# Mutating a minibinder against a Kibdelosporangium anti-sigma factor antagonist

The target is an anti-sigma factor antagonist from Kibdelosporangium, and the sequence used may cover just one domain of the protein. The site combines a largely hydrophobic helical surface with neighbouring loops that carry acidic side chains and exposed backbone. The binder is an 85-residue minibinder. All structures and binding outcomes here are computed, with none measured in the lab.

Target sequence: MSTDAFNQIIAVTTSRVGEVAVVHVVGDVDMSSVAPFASAVRRELDTCPTGLVMDLLDVGFCGSAGLNVLVQARNHAESTRTGVRLVATRPSVLRPLEIMGLTELFPVHQSVNAAVSACMTSTMTSTTQTVH

Starting binder: SDEVKEQLIIFIKSFLKYIEKVNEDFAKELEDIVENNDFSKDNIRDVLEKLRDALDKFIKKEKDEIIKRDAVDLFVAIQQVLKQL

Folding the sequences together gives this model.
Amino acid sequence: MSTDAFNQIIAVTTSRVGEVAVVHVVGDVDMSSVAPFASAVRRELDTCPTGLVMDLLDVGFCGSAGLNVLVQARNHAESTRTGVRLVATRPSVLRPLEIMGLTELFPVHQSVNAAVSACMTSTMTSTTQTVH
Amino acid sequence: SDEVKEQLIIFIKSFLKYIEKVNEDFAKELEDIVENNDFSKDNIRDVLEKLRDALDKFIKKEKDEIIKRDAVDLFVAIQQVLKQL
């Protein structure tokens, strides 16, 4: 049995705005659907972008499998010097984020444009910037 | 396969971190099951069966739909692995 046996309907697409990678997720993120989300995030971070925006506006549910992708993205982004930001407005996504303290690790925005703009102007999530 | 088992173990650990924040008593019950056993030994089936049974009882009582759905997701993932052992 392969990991593909756990997939459900989810759409993950990626885009770029300058040096900022955007991962768009549509649908529910659970164990059966998480693999394409995790894979897209890893692939974008491997390119060492200036910023990564994870767009969760169209996510109806994000379980602990999905929360783990966010944690691993933060860990990976530290090694690639990537600023990471989330886009989420739905309580079904925001509440798990708040419970897990992830809103303290990621700036959370209400729109992709706001998150991308913040990536372009900010050094706040990169530990490689000299801000001493 | 080993990859499927590894992904399940990661999911269990992620769920434990989440459930610790919302239900300490259930989290401790699950931690006791995991800590008293070794996923890499011959008794992984026993550990998974105990986790599944604990999750089943929790799911039947849990009223928060977001928490319940996450627990069901783990329950189903465990069942699928047990079928392949």

On the target, the loops contribute D28, D30, M31, F61, C62 and G63, while the helices contribute S64, A65, L67, N68, S92, R95, P96, I99 and M100. The binder presents F11, S14, Y18, K21 and V22 from helix 1, and I66, R69, D70 and D73 from helix 4. Its loop residue D64 forms a salt bridge with target R95.

Every mutation is in the binder. Each design is built from and compared with the current lead, meaning the best design so far, which at first is the starting binder.

## 1. F15H

F15H, in helix 1, ranks far worse than the current lead. Binder F15 only grazes target S64, yet with histidine there the complex can no longer be placed reliably. So little direct contact hardly explains the result. One possibility is that the phenylalanine supports the binder's own hydrophobic core, which a more polar ring would do poorly.

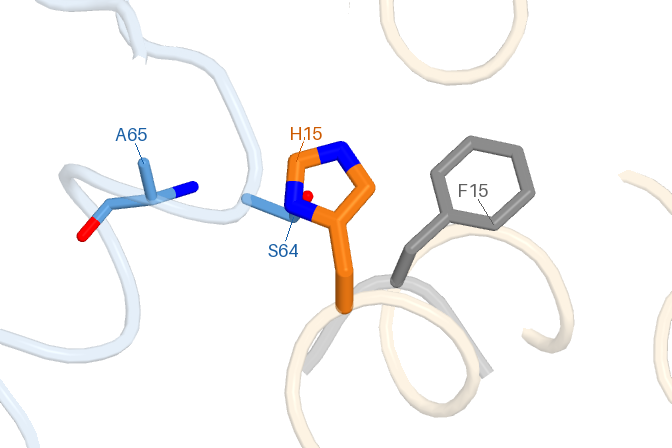
F15H with the variant laid onto the earlier design's pose, showing the old side chain in gray, the new one in orange and target S64 and A65 in blue. In every panel, a dashed line is a polar contact in that particular model; a bond that most other predictions lack is treated as absent in the text.

## 2. K17V

K17V, also in helix 1, is predicted to be tolerated, ranking about level with the current lead. The lysine just brushes target M100, whereas valine rests against it, and binder K21 picks up contact with M100 too. Valine is a reasonable partner for methionine, but the added contact brings no evident benefit. The lead keeps K17.

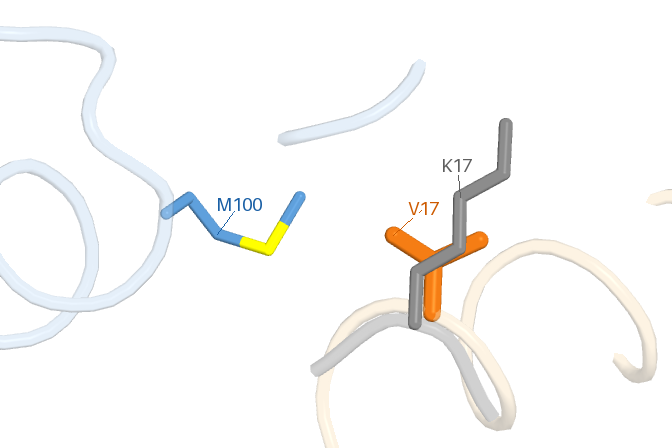
K17V beside target M100.

## 3. Y18G

Y18G is predicted to be severely damaging. In the current lead, this helix 1 tyrosine lies across a hydrophobic patch made of target L67, P96, I99 and M100. Glycine leaves only faint contact with I99 and M100, and the hydrogen bond from binder S14 to target N68 disappears as well. The likely cost is the uncovered patch, perhaps compounded by glycine's tendency to loosen a helix.

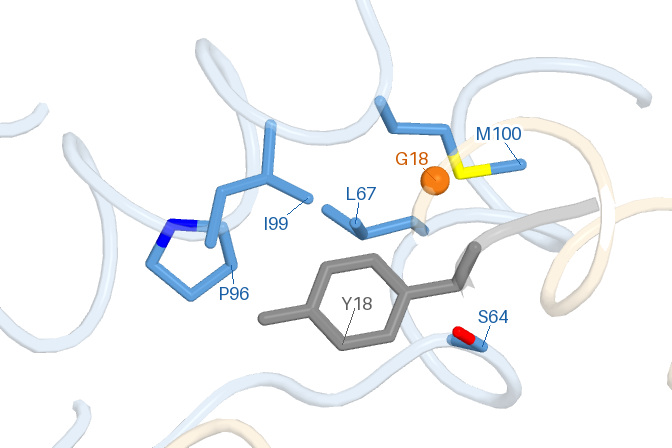
Y18G with target S64, L67, P96, I99 and M100.

## 4. S14R

With S14R in helix 1, the design is expected to be a much weaker binder. The serine sits against target S64 and N68 and hydrogen bonds to N68. Arginine keeps all of that and reaches target V71, while binder F11 gains contact with S64.

The contacts alone therefore don't account for the drop. A plausible reading is that a long, charged side chain is hard to accommodate where the helix runs close to the target.

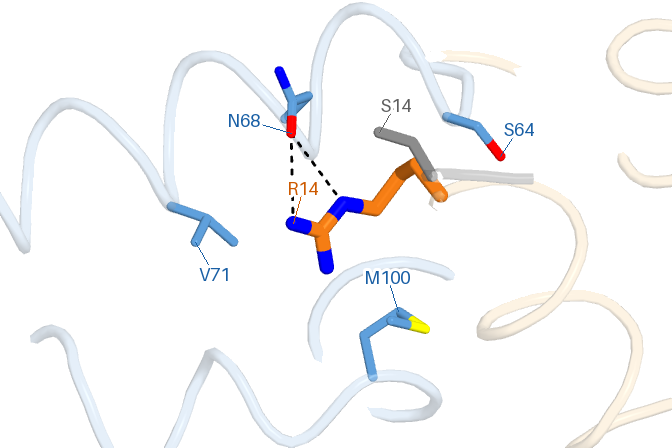
S14R with target S64, N68, V71 and M100.

## 5. I66T and D70P

Together, I66T and D70P in helix 4 rank far below the current lead. Before the change, binder I66 touches target S92, and binder D70 sits against target G63 and S64, hydrogen bonding to both the backbone and side chain of S64. Afterwards, no dependable binding arrangement emerges.

Proline cannot make the carboxylate's hydrogen bonds and tends to disrupt helices, so it is the natural suspect. Threonine also removes some hydrophobic surface, though, and this design cannot separate the two effects.

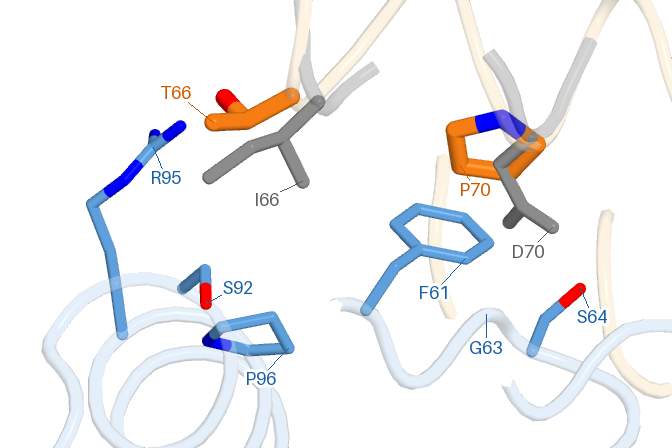
D70P and I66T, with the variant laid onto the earlier design's pose, near target F61, G63, S64, S92, R95 and P96.

## 6. R69L

R69L, in helix 4, is predicted to be highly damaging. The arginine lies against target D28 and F61 and forms salt bridges with D28 and D30. Leucine retains only the F61 contact. New contacts from binder K21 to target M100 and from binder I66 to target P96 do not make up the difference. This suggests that the acidic loop needs a positively charged partner.

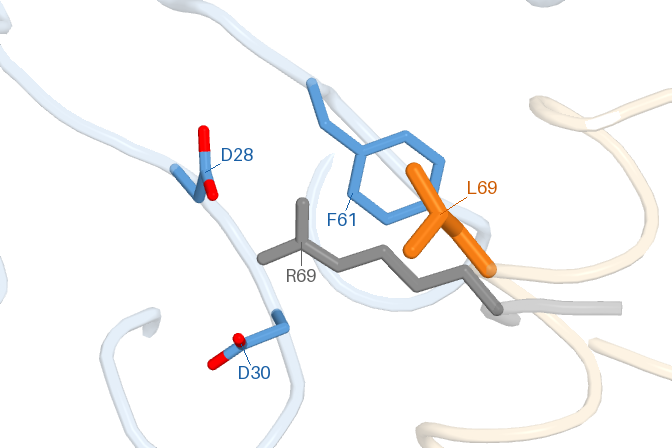
R69L with target D28, D30 and F61.

## 7. L8E

L8E ranks much worse than the current lead. This helix 1 leucine has only marginal contact with target M31, but the glutamate variant yields no trustworthy model of the complex. As with F15, the interface contacts offer little explanation. The new charge may disturb hydrophobic packing within the binder.

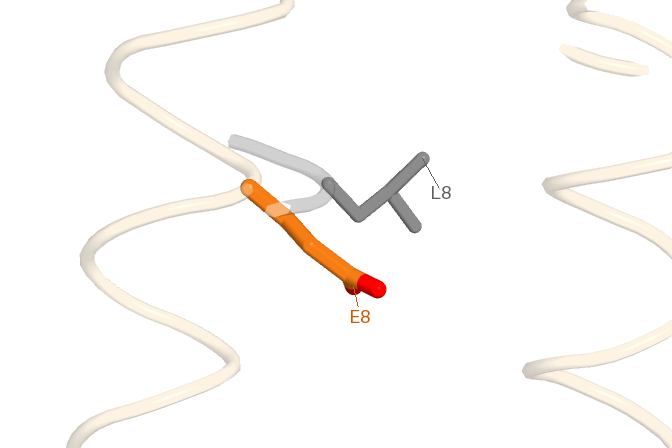
L8E with the variant laid onto the earlier design's pose, where no target residue is close enough to be drawn.

## 8. R69F

The R69F design is expected to be a far weaker binder. Phenylalanine touches target D28, F61 and G63, but it cannot form the arginine's salt bridges. The binder also shifts on the target, and helix 1 feels the effect: S14 loses its contact with target S64 and its hydrogen bond to N68, while Y18 comes away from target L67. A large ring apparently cannot stand in for the charge, and fitting it in may be what moves the binder.

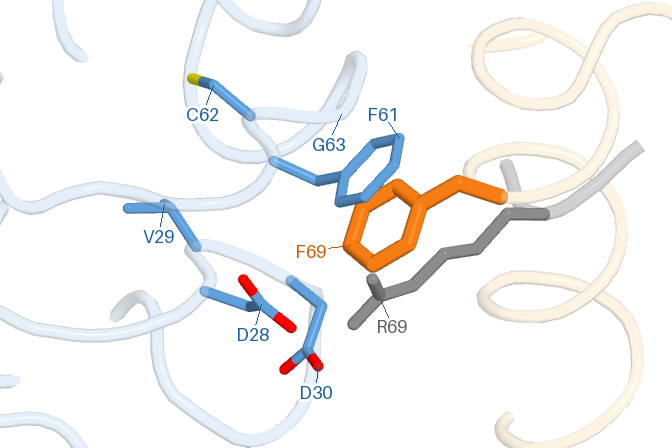
R69F with target D28, V29, D30, F61, C62 and G63.

## 9. D70E and A77P

Combining D70E and A77P in helix 4 is predicted to be very damaging. Glutamate keeps the contact with target G63 and the hydrogen bond to the S64 backbone, and it reaches F61, but it loses the bond to the S64 side chain. Proline sits more firmly against target M31 than alanine does.

Elsewhere, binder I66 gains target P96 and binder D73 gains target F61, while the S14 hydrogen bond to target N68 and the R69 contact with target D28 are lost. Glutamate may be too long for the geometry around S64, proline may distort the helix, or both.

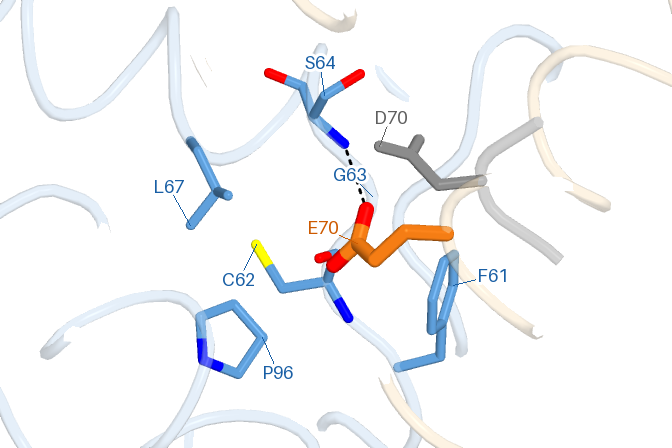
D70E with target F61, C62, G63, S64, L67 and P96.

## 10. Q7Y

Q7Y, near the start of helix 1, ranks worse than the current lead. Glutamine and tyrosine each only skim target M31, so the larger ring finds no substantial new interaction. The contacts leave the decline unexplained.

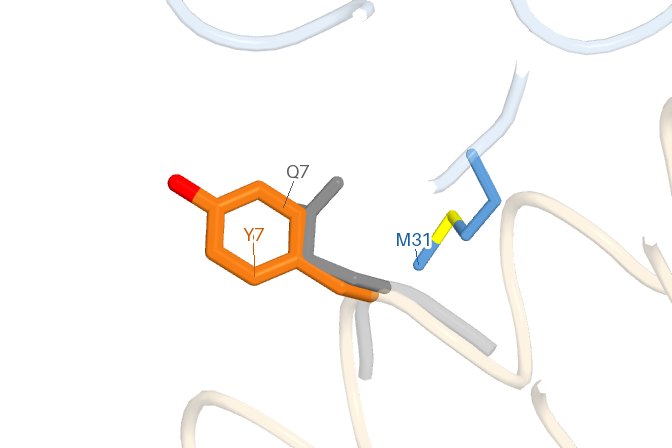
Q7Y near target M31.

## 11. F11I

F11I is expected to give a much weaker binder. At this helix 1 position, phenylalanine and isoleucine both contact target M31 and A65, so the partners are unchanged. Shape may be the issue: isoleucine branches right next to the backbone and may fit this surface less well than a flat ring does.

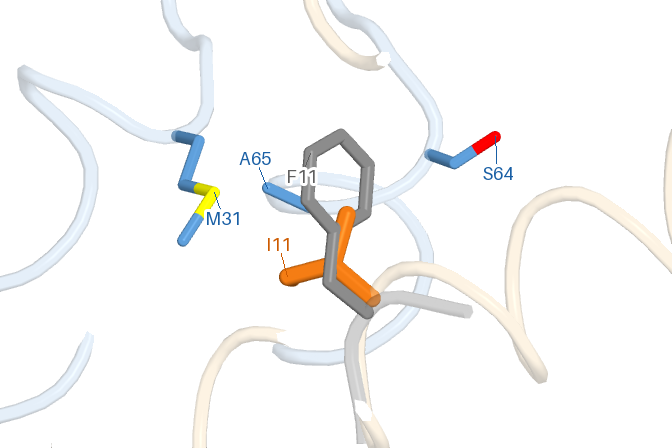
F11I with target M31, S64 and A65.

## 12. F15N

F15N ranks far behind the current lead. The phenylalanine's light touch on target S64 gives way to a complex that cannot be modelled with any certainty, just as with histidine. Two polar replacements behaving alike strengthen the inference that F15 supports the binder's fold, although neither demonstrates it.

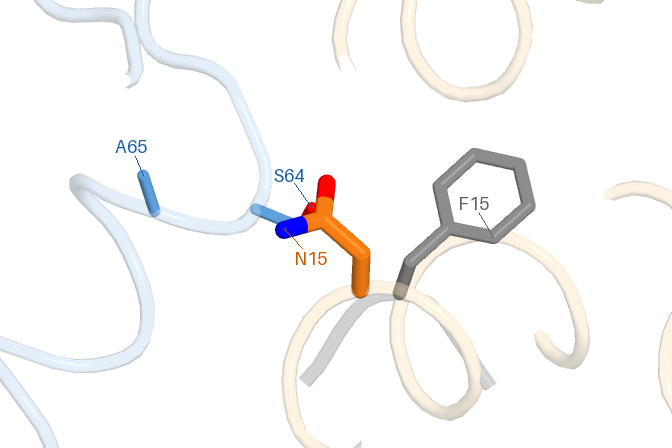
F15N, with the variant laid onto the earlier design's pose, near target S64 and A65.

## 13. Y18F

Y18F is predicted to be advantageous and becomes the current lead. Phenylalanine covers the same target residues as tyrosine: L67, P96, I99 and M100. The only chemical difference is the hydroxyl, which has no modelled hydrogen bond to the target. Removing it probably spares the cost of burying a polar group against a hydrophobic patch, while keeping the ring that glycine lacks. F18 is carried forward.

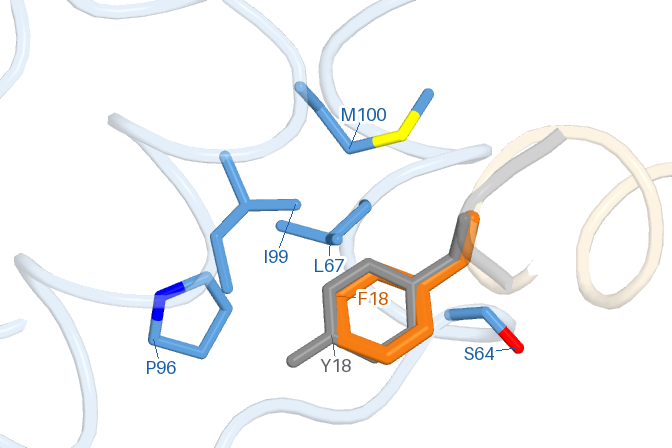
Y18F with target S64, L67, P96, I99 and M100.

## 14. R69M

R69M ranks far worse than the current lead, which now contains F18. Methionine keeps the contact with target F61 but gives up the salt bridges to D28 and D30. Binder I66 gains target P96, and binder S14 loses some contact with target N68.

Methionine is long and flexible, so it mimics arginine's shape better than leucine or phenylalanine does. All three lack the charge and all fare badly, which points to the pairing with the acidic loop as the feature that counts.

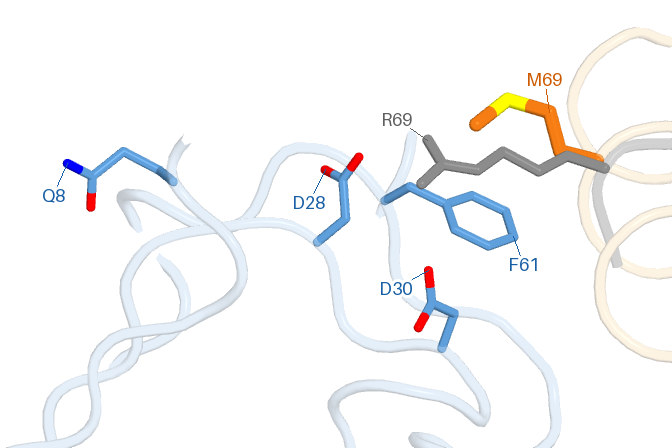
R69M with target Q8, D28, D30 and F61.

## 15. F11Q

F11Q is predicted to be tolerated, with essentially no change in rank. Glutamine lets go of target A65 but stays against M31 and adds a hydrogen bond to its backbone. Binder L74 also comes into contact with M31.

These gains may offset the loss of the ring. Taken with F11I, the result suggests that fit matters more here than hydrophobicity alone. The current lead keeps F11.

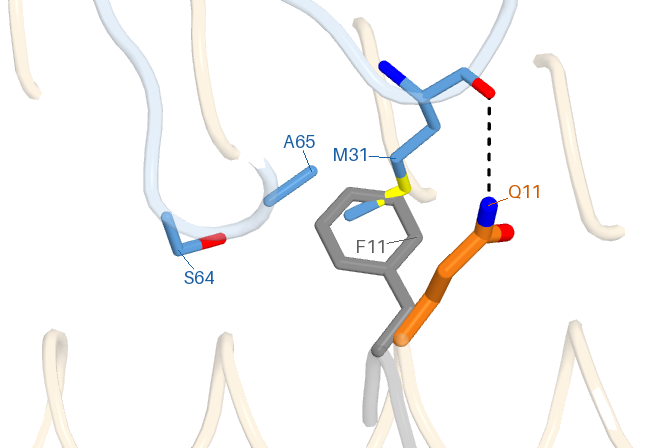
F11Q with target M31, S64 and A65.

## 16. F18M

The F18M design is expected to be a weaker binder than the current lead. Methionine holds on to target P96 and M100 but loses L67 and I99. Binder I66 gains target P96, while binder S14 loses some contact with target N68. A slim, flexible chain seems to cover this patch less effectively than a broad ring, consistent with the results for glycine, tyrosine and phenylalanine.

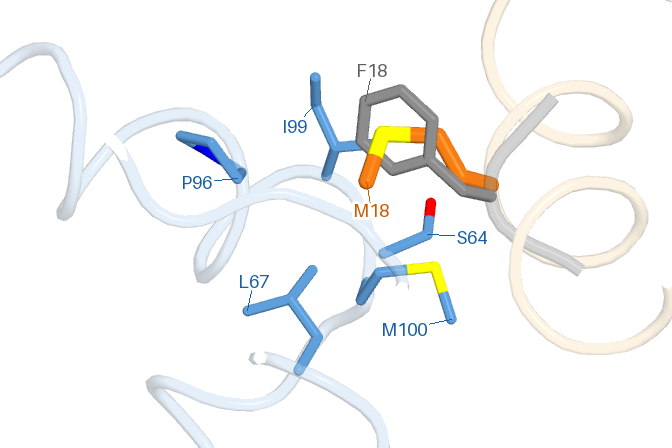
F18M with target S64, L67, P96, I99 and M100.

## 17. S14A and I66Y

S14A in helix 1, combined with I66Y in helix 4, ranks better and becomes the current lead. Alanine stays against target S64 and N68 without serine's hydrogen bond. I66, which touches target R95 in the previous lead, becomes a tyrosine that contacts target F61, C62, G63 and P96 and hydrogen bonds to the C62 backbone. Meanwhile, binder F18 loses target L67 and P96, and binder R69 loses its salt bridge to D30 while keeping the one to D28.

Tyrosine's ring and hydroxyl plausibly suit a spot that mixes hydrophobic surface with exposed backbone, and alanine is small and favors helices. Neither mutation is tested alone, so the gain belongs to the pair.

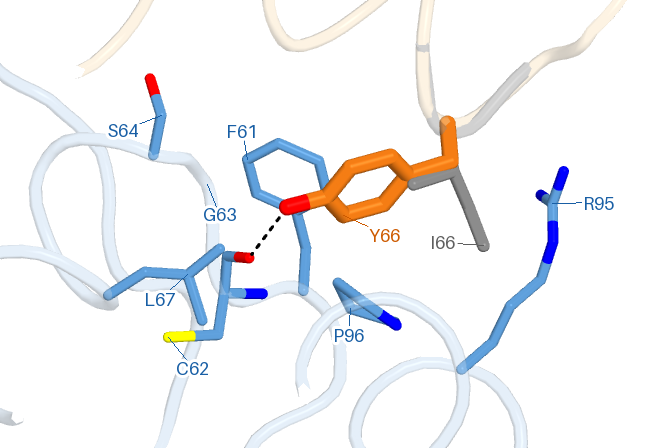
I66Y with target F61, C62, G63, S64, L67, R95 and P96.

## What this target wants from a binder

The best design overall is design 17, which carries S14A, Y18F and I66Y. It is expected to be a stronger binder than the starting sequence, and its interface is modelled with confidence.

Final binder: SDEVKEQLIIFIKAFLKFIEKVNEDFAKELEDIVENNDFSKDNIRDVLEKLRDALDKFIKKEKDEYIKRDAVDLFVAIQQVLKQL

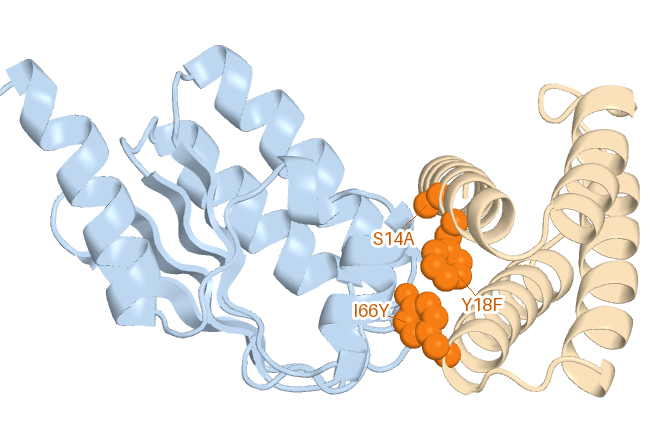
The whole final complex, with the target in pale blue, the binder in pale orange and the side chains that differ from the start as orange spheres.

On helix 1, the predictions favor an aromatic ring at position 18, preferably phenylalanine, against target I99 and M100, with binder K21 and V22 also meeting I99. Position 14 appears to need a small residue facing target S64 and N68, and the best design manages without a hydrogen bond there. Beside target M31, position 11 accepts phenylalanine or glutamine.

On helix 4, they favor arginine at 69 to pair with target D28, and tyrosine at 66, at least alongside A14, to engage target F61 through G63 and P96. D70 is worth keeping for its hydrogen bonds to target S64, although it is only ever changed in double mutants. The final model also retains the salt bridge from binder D64 to target R95 and the hydrogen bond from binder D73 to the target M31 backbone, despite D73 lying near the like charge of target D30. Neither position is tested.

The predictions argue against hydrophobic replacements for R69, glycine or methionine at 18, arginine at 14, isoleucine at 11 and tyrosine at 7. Proline in helix 4 is suspect, though never isolated. They also favor leaving L8 and F15 hydrophobic: both make little contact with the target, yet every polar replacement tried ranks far worse.